The target is ribosomal RNA large subunit methyltransferase E from a Gammaproteobacteria bacterium.

Target sequence: MKLPNSQKSNYKDGDSYTRKSREEGYRSRASFKLKEINSKESLLNKGMSVLDLGSFPGGWTQVSKECVGNRGKVVGVDIKEIVKINECLFIHKSIDKLTKEDFNKFEPILPFDLVLSDMAPNISGIRERDNAQMIYLIDKTLFAIDAFLKVGGSAVIKVFQGESLDYTREALIDRFKKIKVFKPKSSRSNSRETYIIGKKLVKENE

Starting minibinder: MRRDRRFRFRRLSGRRRGDRELFREVVEAIVNFDDDPDLEPVLEKIKRYPDPSLAARLERFIRRVMERVRERR

The predicted pose of the binder on its target:
Amino acid sequence: MKLPNSQKSNYKDGDSYTRKSREEGYRSRASFKLKEINSKESLLNKGMSVLDLGSFPGGWTQVSKECVGNRGKVVGVDIKEIVKINECLFIHKSIDKLTKEDFNKFEPILPFDLVLSDMAPNISGIRERDNAQMIYLIDKTLFAIDAFLKVGGSAVIKVFQGESLDYTREALIDRFKKIKVFKPKSSRSNSRETYIIGKKLVKENE
Amino acid sequence: MRRDRRFRFRRLSGRRRGDRELFREVVEAIVNFDDDPDLEPVLEKIKRYPDPSLAARLERFIRRVMERVRERR
Repeated sequence: MKLPNSQKSNYKDGDSYTRKSREEGYRSRASFKLKEINSKESLLNKGMSVLDLGSFPGGWTQVSKECVGNRGKVVGVDIKEIVKINECLFIHKSIDKLTKEDFNKFEPILPFDLVLSDMAPNISGIRERDNAQMIYLIDKTLFAIDAFLKVGGSAVIKVFQGESLDYTREALIDRFKKIKVFKPKSSRSNSRETYIIGKKLVKENE
Repeated sequence: MRRDRRFRFRRLSGRRRGDRELFREVVEAIVNFDDDPDLEPVLEKIKRYPDPSLAARLERFIRRVMERVRERR
């Protein structure tokens, strides 16, 4: 009668960060990636407004809200429904369809101090397709940076080492005063994921 | 000393706006293939693109990706 024991030993939870996220009340082990990035780069500070792209299930949203505190604002955007996180706003929409009106139904939030993206495609194992899909997500993030990030603001973007990293670096070099690349220790060792960080958005006229 | 290839300002600065837009359309077609498998519109845009070197590369790219997608089915 009991559910078959496919979960007994086949459910691999030897990933210490997955266990730690559960123990600490985070929705995802990805929370520790953002914690590492922030400990190094100090991007999240009290009172800031943060746009969290591809926010499901909310791990980066949780970390962001903890850091920016009660006076800060965190807005998550995802095509997936997210279980509510107190004092955070969620927009259930594709990023490329966001408009300024999506943010107007509350207090004025725009422009944001920080844009975050931990988005990745479902990995197919076909490298060329996976890279193309990643570049597609990166282009949506660039749209959001151009539309919603303040001059002087920062961004954190997941990429894959190789083509999507190179693409993103080229796109960011004319947008930010400083570019950094960071591989979290909490990333799985065989993962090609890394993060590119743009600091101090420079904007020509709108 | 040789410049780091990953810096690649030359590649970005040498790309026309139309080149980047065509590449973006190709990527979109790949992303949406499961919902809209008709590639003829993007293949026609590639065929008519004025830079035949870029057009040939993008056509090979999208056809190779789709062949590999079909092999996994």

Every structure and binding effect described here is computed, not measured.

## Round 1: R10A, E28H

The starting binder has no reliable pose, so neither R10 nor E28 has a defined partner. With both replaced, it is more likely to bind, by the model, and becomes the baseline. A10 grazes target E170, and H28 rests on target Y136. Losing a long arginine or an acid may help the helices settle, but the two effects cannot be separated.

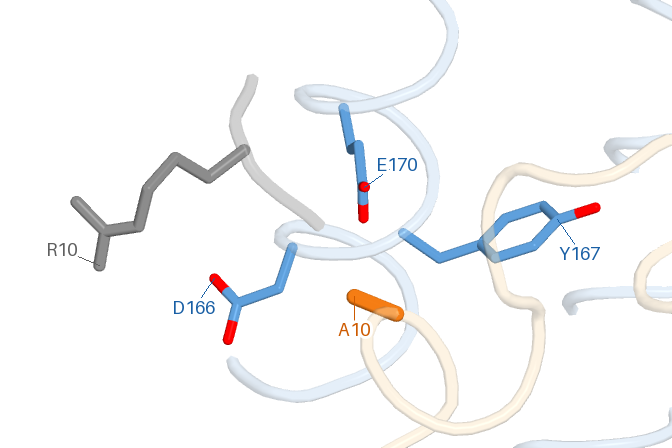
R10A near target D166, Y167 and E170, with the old binder overlaid on the new pose, the old side chain gray, the new one orange and target residues blue. These views use one predicted model apiece and draw its polar contacts as dashes; the text goes by what most predictions agree on, which may be fewer bonds.

## Round 2: R15Q, F23Y, H28N

Binder R15 brushes target E170, F23 lies against I135 and Y167, and H28 against Y136. Predicted affinity falls sharply, and the baseline stays. The model no longer places the binder convincingly. A hydroxyl pushed into a hydrophobic contact is one suspect among three.

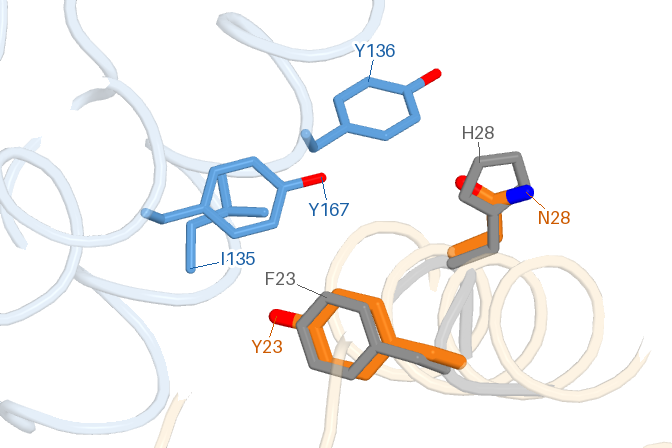
F23Y and H28N with target I135, Y136 and Y167.

## Round 3: F9E, F23G, I30N

All three old side chains are hydrophobic: F9 touches target N131, I135 and E163, F23 touches I135 and Y167, and I30 touches R129 and A132. Predicted affinity is about unchanged, so the baseline stands. However, the binder docks differently. E9 and G23 have no lasting partners, while N30 meets target G54 and M119 and hydrogen-bonds to D78. The tie therefore says little about what the original pose tolerates.

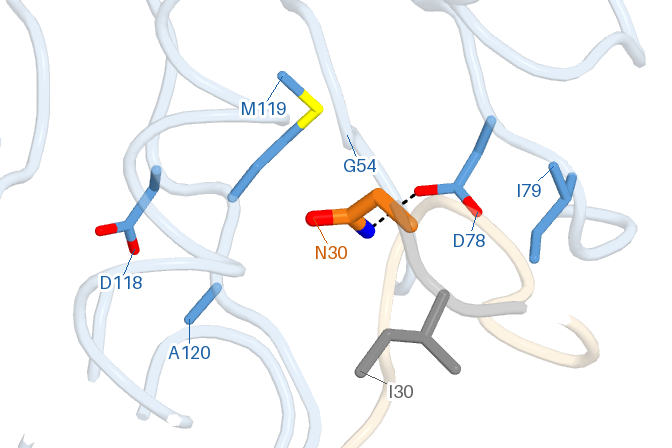
I30N with target G54, D78 and M119, the old binder overlaid on the new pose.

## Round 4: R24L, R72Q

R24 has no consistent partner, while R72 lies on target G125 and I126 and hydrogen-bonds to the G125 backbone. The pair leaves predicted binding much as it was and is not kept. Q72 retains only the I126 contact. L24 touches target D139, and binder R20 gains a salt bridge to that acid, perhaps offsetting the lost hydrogen bond.

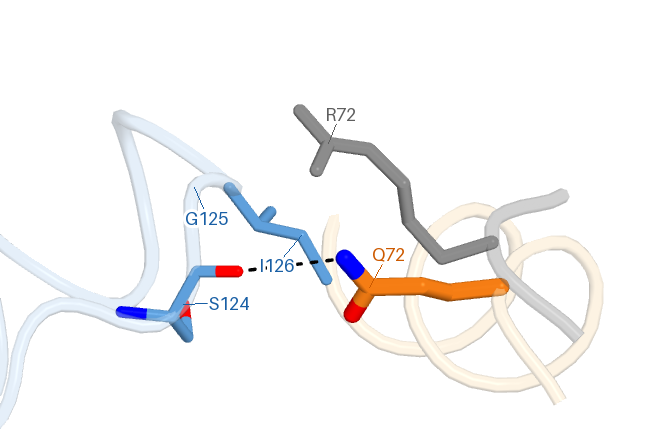
R72Q with target S124, G125 and I126.

## Round 5: D34S, V65Q

Binder D34 forms a salt bridge with target R129, and V65 just reaches E128 and R129. These replacements are predicted to impair binding and are dropped. No dependable pose remains, plausibly because serine cannot supply the charge that pairs with R129.

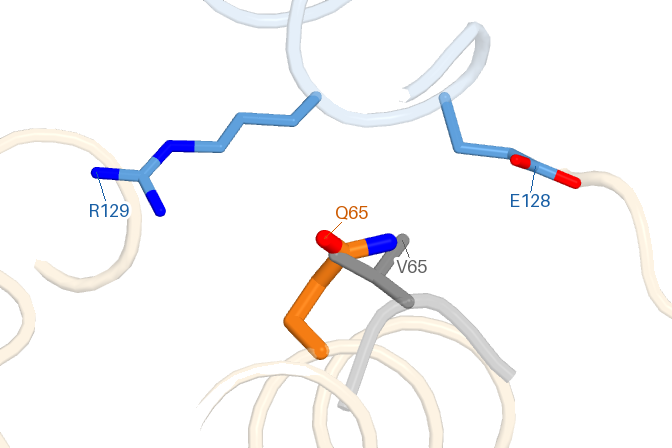
V65Q with target E128 and R129.

## Round 6: V27I, H28R

V27 and H28 both lean on target Y136 from the binder's second helix. Predicted affinity rises, giving a new baseline. R28 stays on Y136, and I27 now spans A132, I135 and Y136, although binder S13 loses its packing on Y167. Isoleucine's extra carbon probably fills this hydrophobic patch better, though arginine may contribute too.

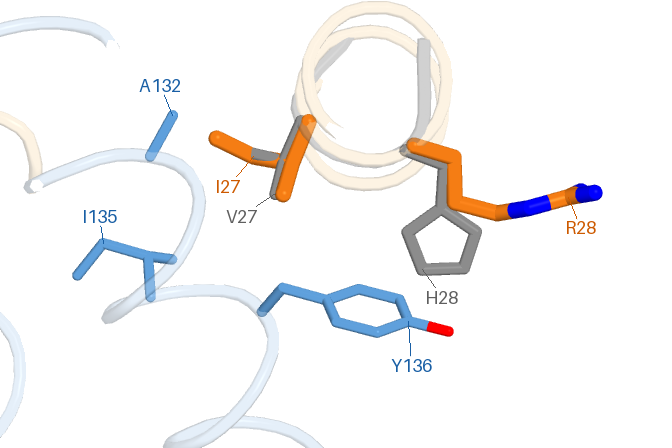
V27I and H28R with target A132, I135 and Y136.

## Round 7: V31E, F61D, R72F

V31 sits on target Q133 and Y136, and F61 grazes E128 and A132. R72 lies along G125 and I126, hydrogen-bonding to the S124 and G125 backbone. The variant is far less likely to bind, by the model, and is discarded. It has no credible pose. Two acids now occupy hydrophobic positions, and phenylalanine cannot make the arginine's hydrogen bonds; any of these could be responsible.

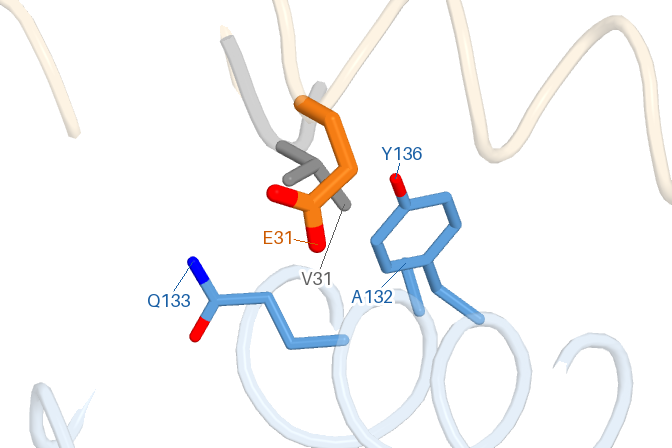
V31E with target A132, Q133 and Y136.

## Round 8: A10M, F23L

Binder A10 touches target E170, and F23 covers I135 and Y167. Predicted affinity is lower, so the baseline holds. Neither new side chain keeps a stable contact, and binder F9 and I27 come off Y167 and I135, respectively. The wider loss suggests that this part of the binder no longer seats properly.

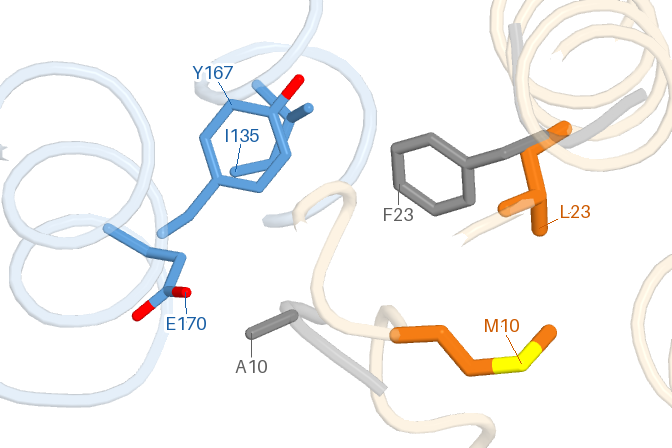
A10M and F23L with target I135, Y167 and E170.

## Round 9: S13V, F23M

S13 only skims target Y167, while F23 rests on both it and I135. This pair is predicted to improve binding and is carried forward. V13 nestles against Y167, E170 and A171, and M23 keeps the Y167 contact. Binder F9 trades N131 for A132 and gains a backbone hydrogen bond to E163. Valine likely offers the nonpolar surface that serine lacked, though methionine's share is unknown.

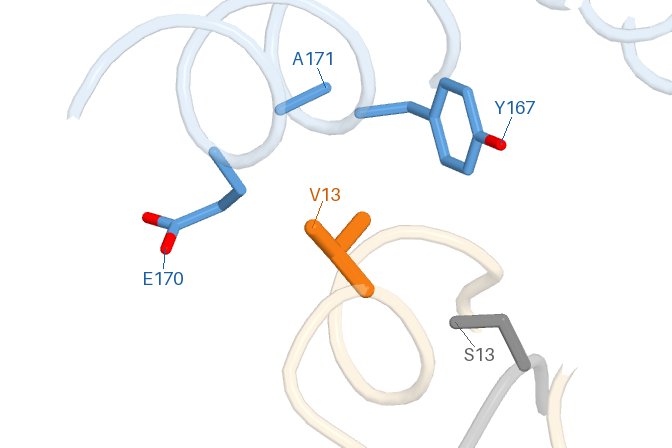
S13V with target Y167, E170 and A171, the old binder overlaid on the new pose.

## Round 10: D34E, E59S

D34 pairs with target R129, whereas E59 has no regular contact. Predicted affinity drops steeply, and the variant is set aside. Neither E34 nor S59 engages the target steadily. Binder F33 gains a backbone hydrogen bond to R129, but V65 loses that residue. Since glutamate keeps the charge yet loses the salt bridge, side-chain length seems to matter here as well.

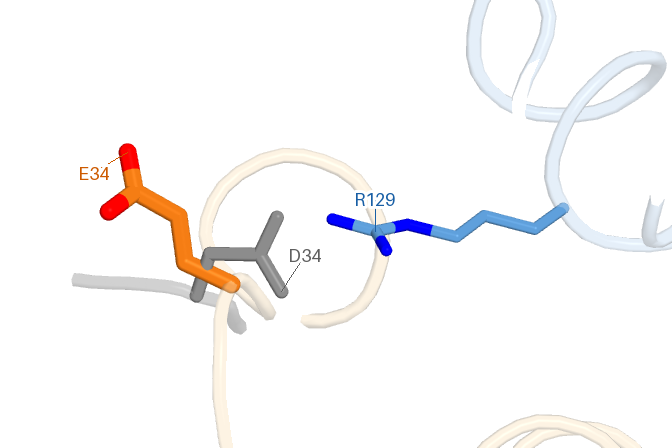
D34E with target R129.

## Round 11: A10F, V69F

A10 now sits against target D166, and V69 against I126 and R129. The two phenylalanines are predicted to impair binding severely, leaving the baseline in place. The model finds no convincing pose, perhaps because one or both rings are too bulky for spaces that small side chains filled.

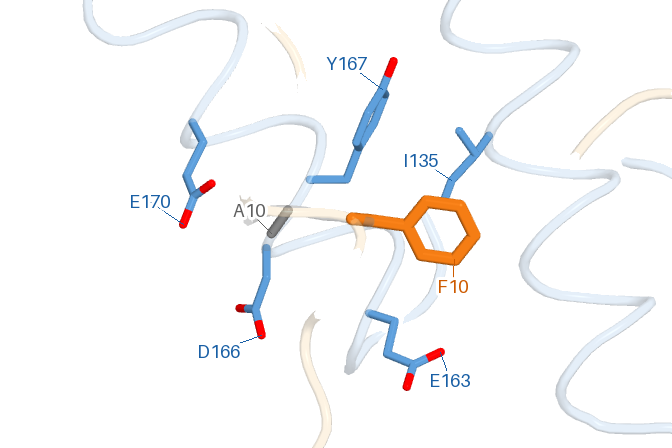
A10F with target I135, E163, D166, Y167 and E170.

## Round 12: R8H, A10G

Binder R8 lightly touches target E163 and D166, and A10 rests on D166. By the model, this variant is less likely to bind, and it is not retained. H8 lies on E163, but G10 only grazes its surroundings. Binder F9 and V13 both lose Y167, and V13 also loses A171. Glycine may loosen the first helix, and histidine gives up a positive charge beside two acids.

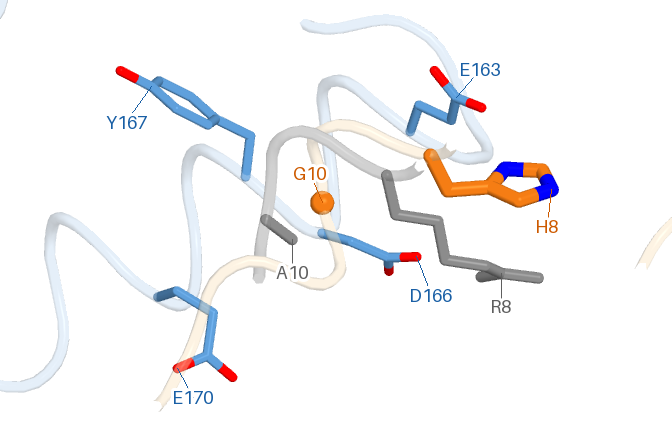
A10G and R8H with target E163, D166, Y167 and E170.

## Round 13: R24V, R64M

In this baseline R24 forms a salt bridge with target D139, and R64 brushes E128. Predicted affinity is much lower, and both arginines stay. The variant lacks a reliable pose, possibly because it removes two positive charges facing acids. Round 4 tolerated losing R24, but that residue had no salt bridge then, and R20 paired with D139 in the variant.

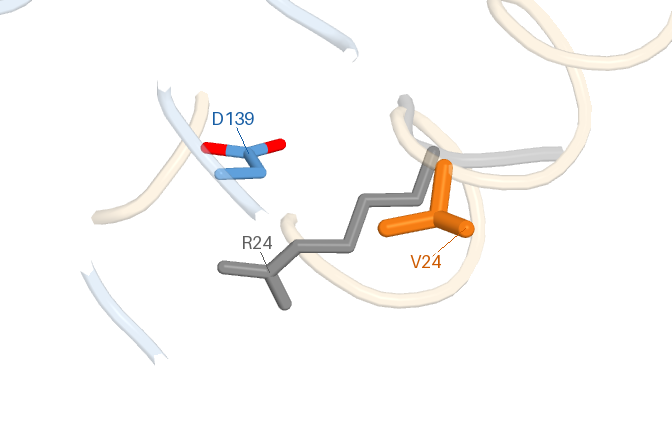
R24V with target D139, the variant overlaid on the earlier design's pose.

## Round 14: R64Q, R68F

R64 is marginally in contact with target E128, while R68 forms a salt bridge to it and lies on I126. The model makes this variant much less likely to bind, so it is dropped. F68 still touches I126, but Q64 has no stable partner and the salt bridge is gone. Nonpolar contact apparently cannot make up for the lost charges.

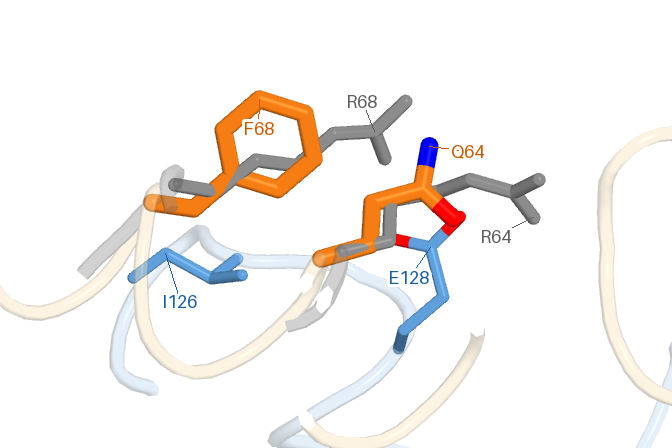
R68F and R64Q with target I126 and E128.

## Round 15: R68K, R72Q

Both arginines touch target I126; R68 also pairs with E128, and R72 hydrogen-bonds to the S124 backbone. Predicted affinity is higher, and this becomes the baseline. K68 and Q72 preserve all these interactions, and lysine adds packing against E128. The shorter side chains may simply fit better, though the contacts explain little of the gain.

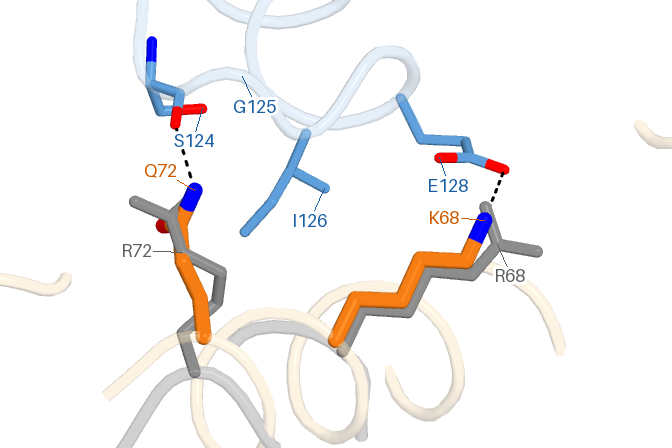
R72Q and R68K with target S124, G125, I126 and E128.

## Round 16: N32Q, K68G

N32 has no persistent contact, while K68 lies across target I126 and E128 and holds the salt bridge. Predicted affinity falls, and the baseline is kept. Q32 remains unengaged, and G68 hardly reaches I126. Binder F61 and R64 gain contacts with A132 and E128, but the R24–D139 salt bridge and V69's contact with R129 disappear. Losing the lysine is the likelier cause.

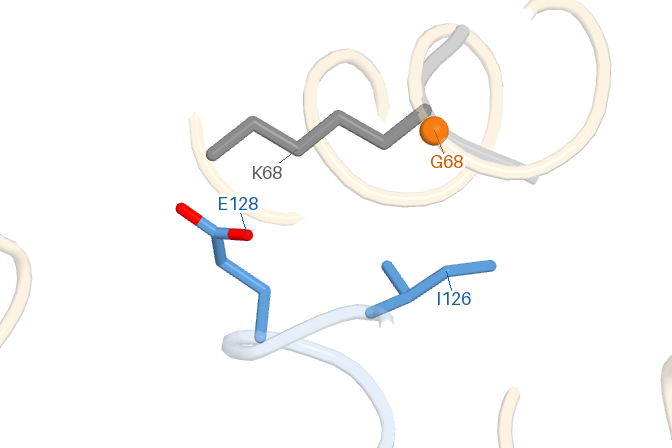
K68G with target I126 and E128.

## Round 17: V65Y, K68Y

V65 rests on target E128 and R129, next to K68 with its I126 contact and E128 salt bridge. The replacements are predicted to impair binding greatly and are not adopted. Both tyrosines touch I126 and E128, and Y65 also R129, but the salt bridge vanishes. Binder V69 loses I126 and R129, and Q72 its hydrogen bond, suggesting that the rings push the helix's end away.

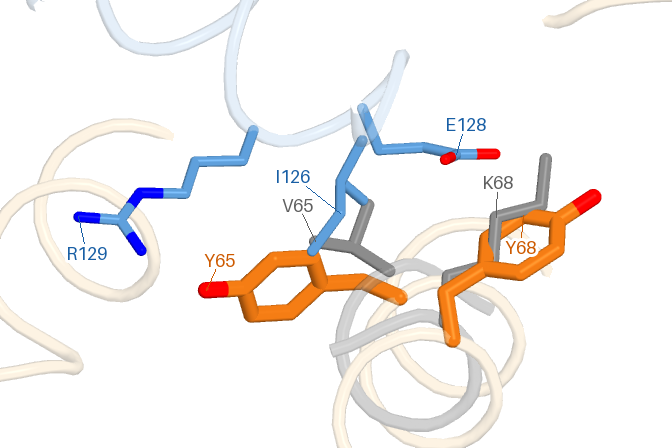
K68Y and V65Y with target I126, E128 and R129.

## Round 18: F7L, G14H, V69M

F7 grazes target E163, G14 has no steady partner, and V69 touches I126 and R129. Predicted affinity rises, and all three are kept. H14 lies against E170 and hydrogen-bonds to both its side chain and backbone. L7 still only skims E163, M69 keeps just R129, and K68 loses its packing on E128 while retaining the salt bridge. The histidine is the most plausible source of the gain, though it is not tested alone.

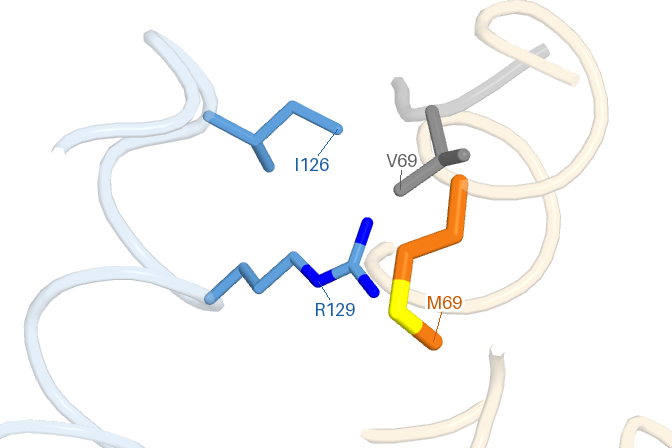
V69M with target I126 and R129.

## The final design

The round 18 design is the best overall, with a confidently modelled interface and much higher predicted affinity than the start.

Final sequence: MRRDRRLRFARLVHRRRGDRELMREVIRAIVNFDDDPDLEPVLEKIKRYPDPSLAARLERFIRRVMEKMREQR

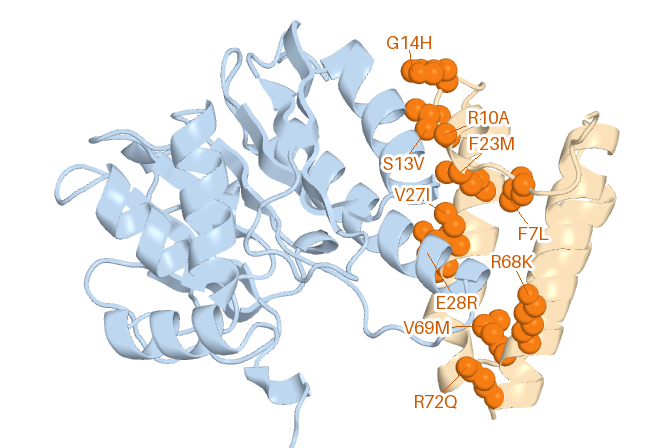
The final complex, with the target pale blue, the binder pale orange and side chains that differ from the start as orange spheres.

## What the target wants

Most evidence comes from combined replacements, so these preferences are inferences. The predictions favor a hydrophobic center: binder F9, V13 and M23 around target Y167, and I27, I30 and V31 along the helix bearing A132, I135 and Y136. Alanine suits binder position 10, against target D166; variants with larger side chains or glycine there all fare worse.

Around that center, they favor salt bridges from binder R24 to target D139, D34 to R129, and K68 to E128. Hydrogen bonds secure the edges, from binder H14 to target E170 and from Q72 to the S124 backbone. Nonaromatic hydrophobic side chains, V65 and M69, suit the surface by target R129.

The predictions argue against acids at binder positions 31 and 61, aromatic rings at 10, 65, 68 and 69, uncharged residues at 68, and even the modest lengthening of D34 to glutamate.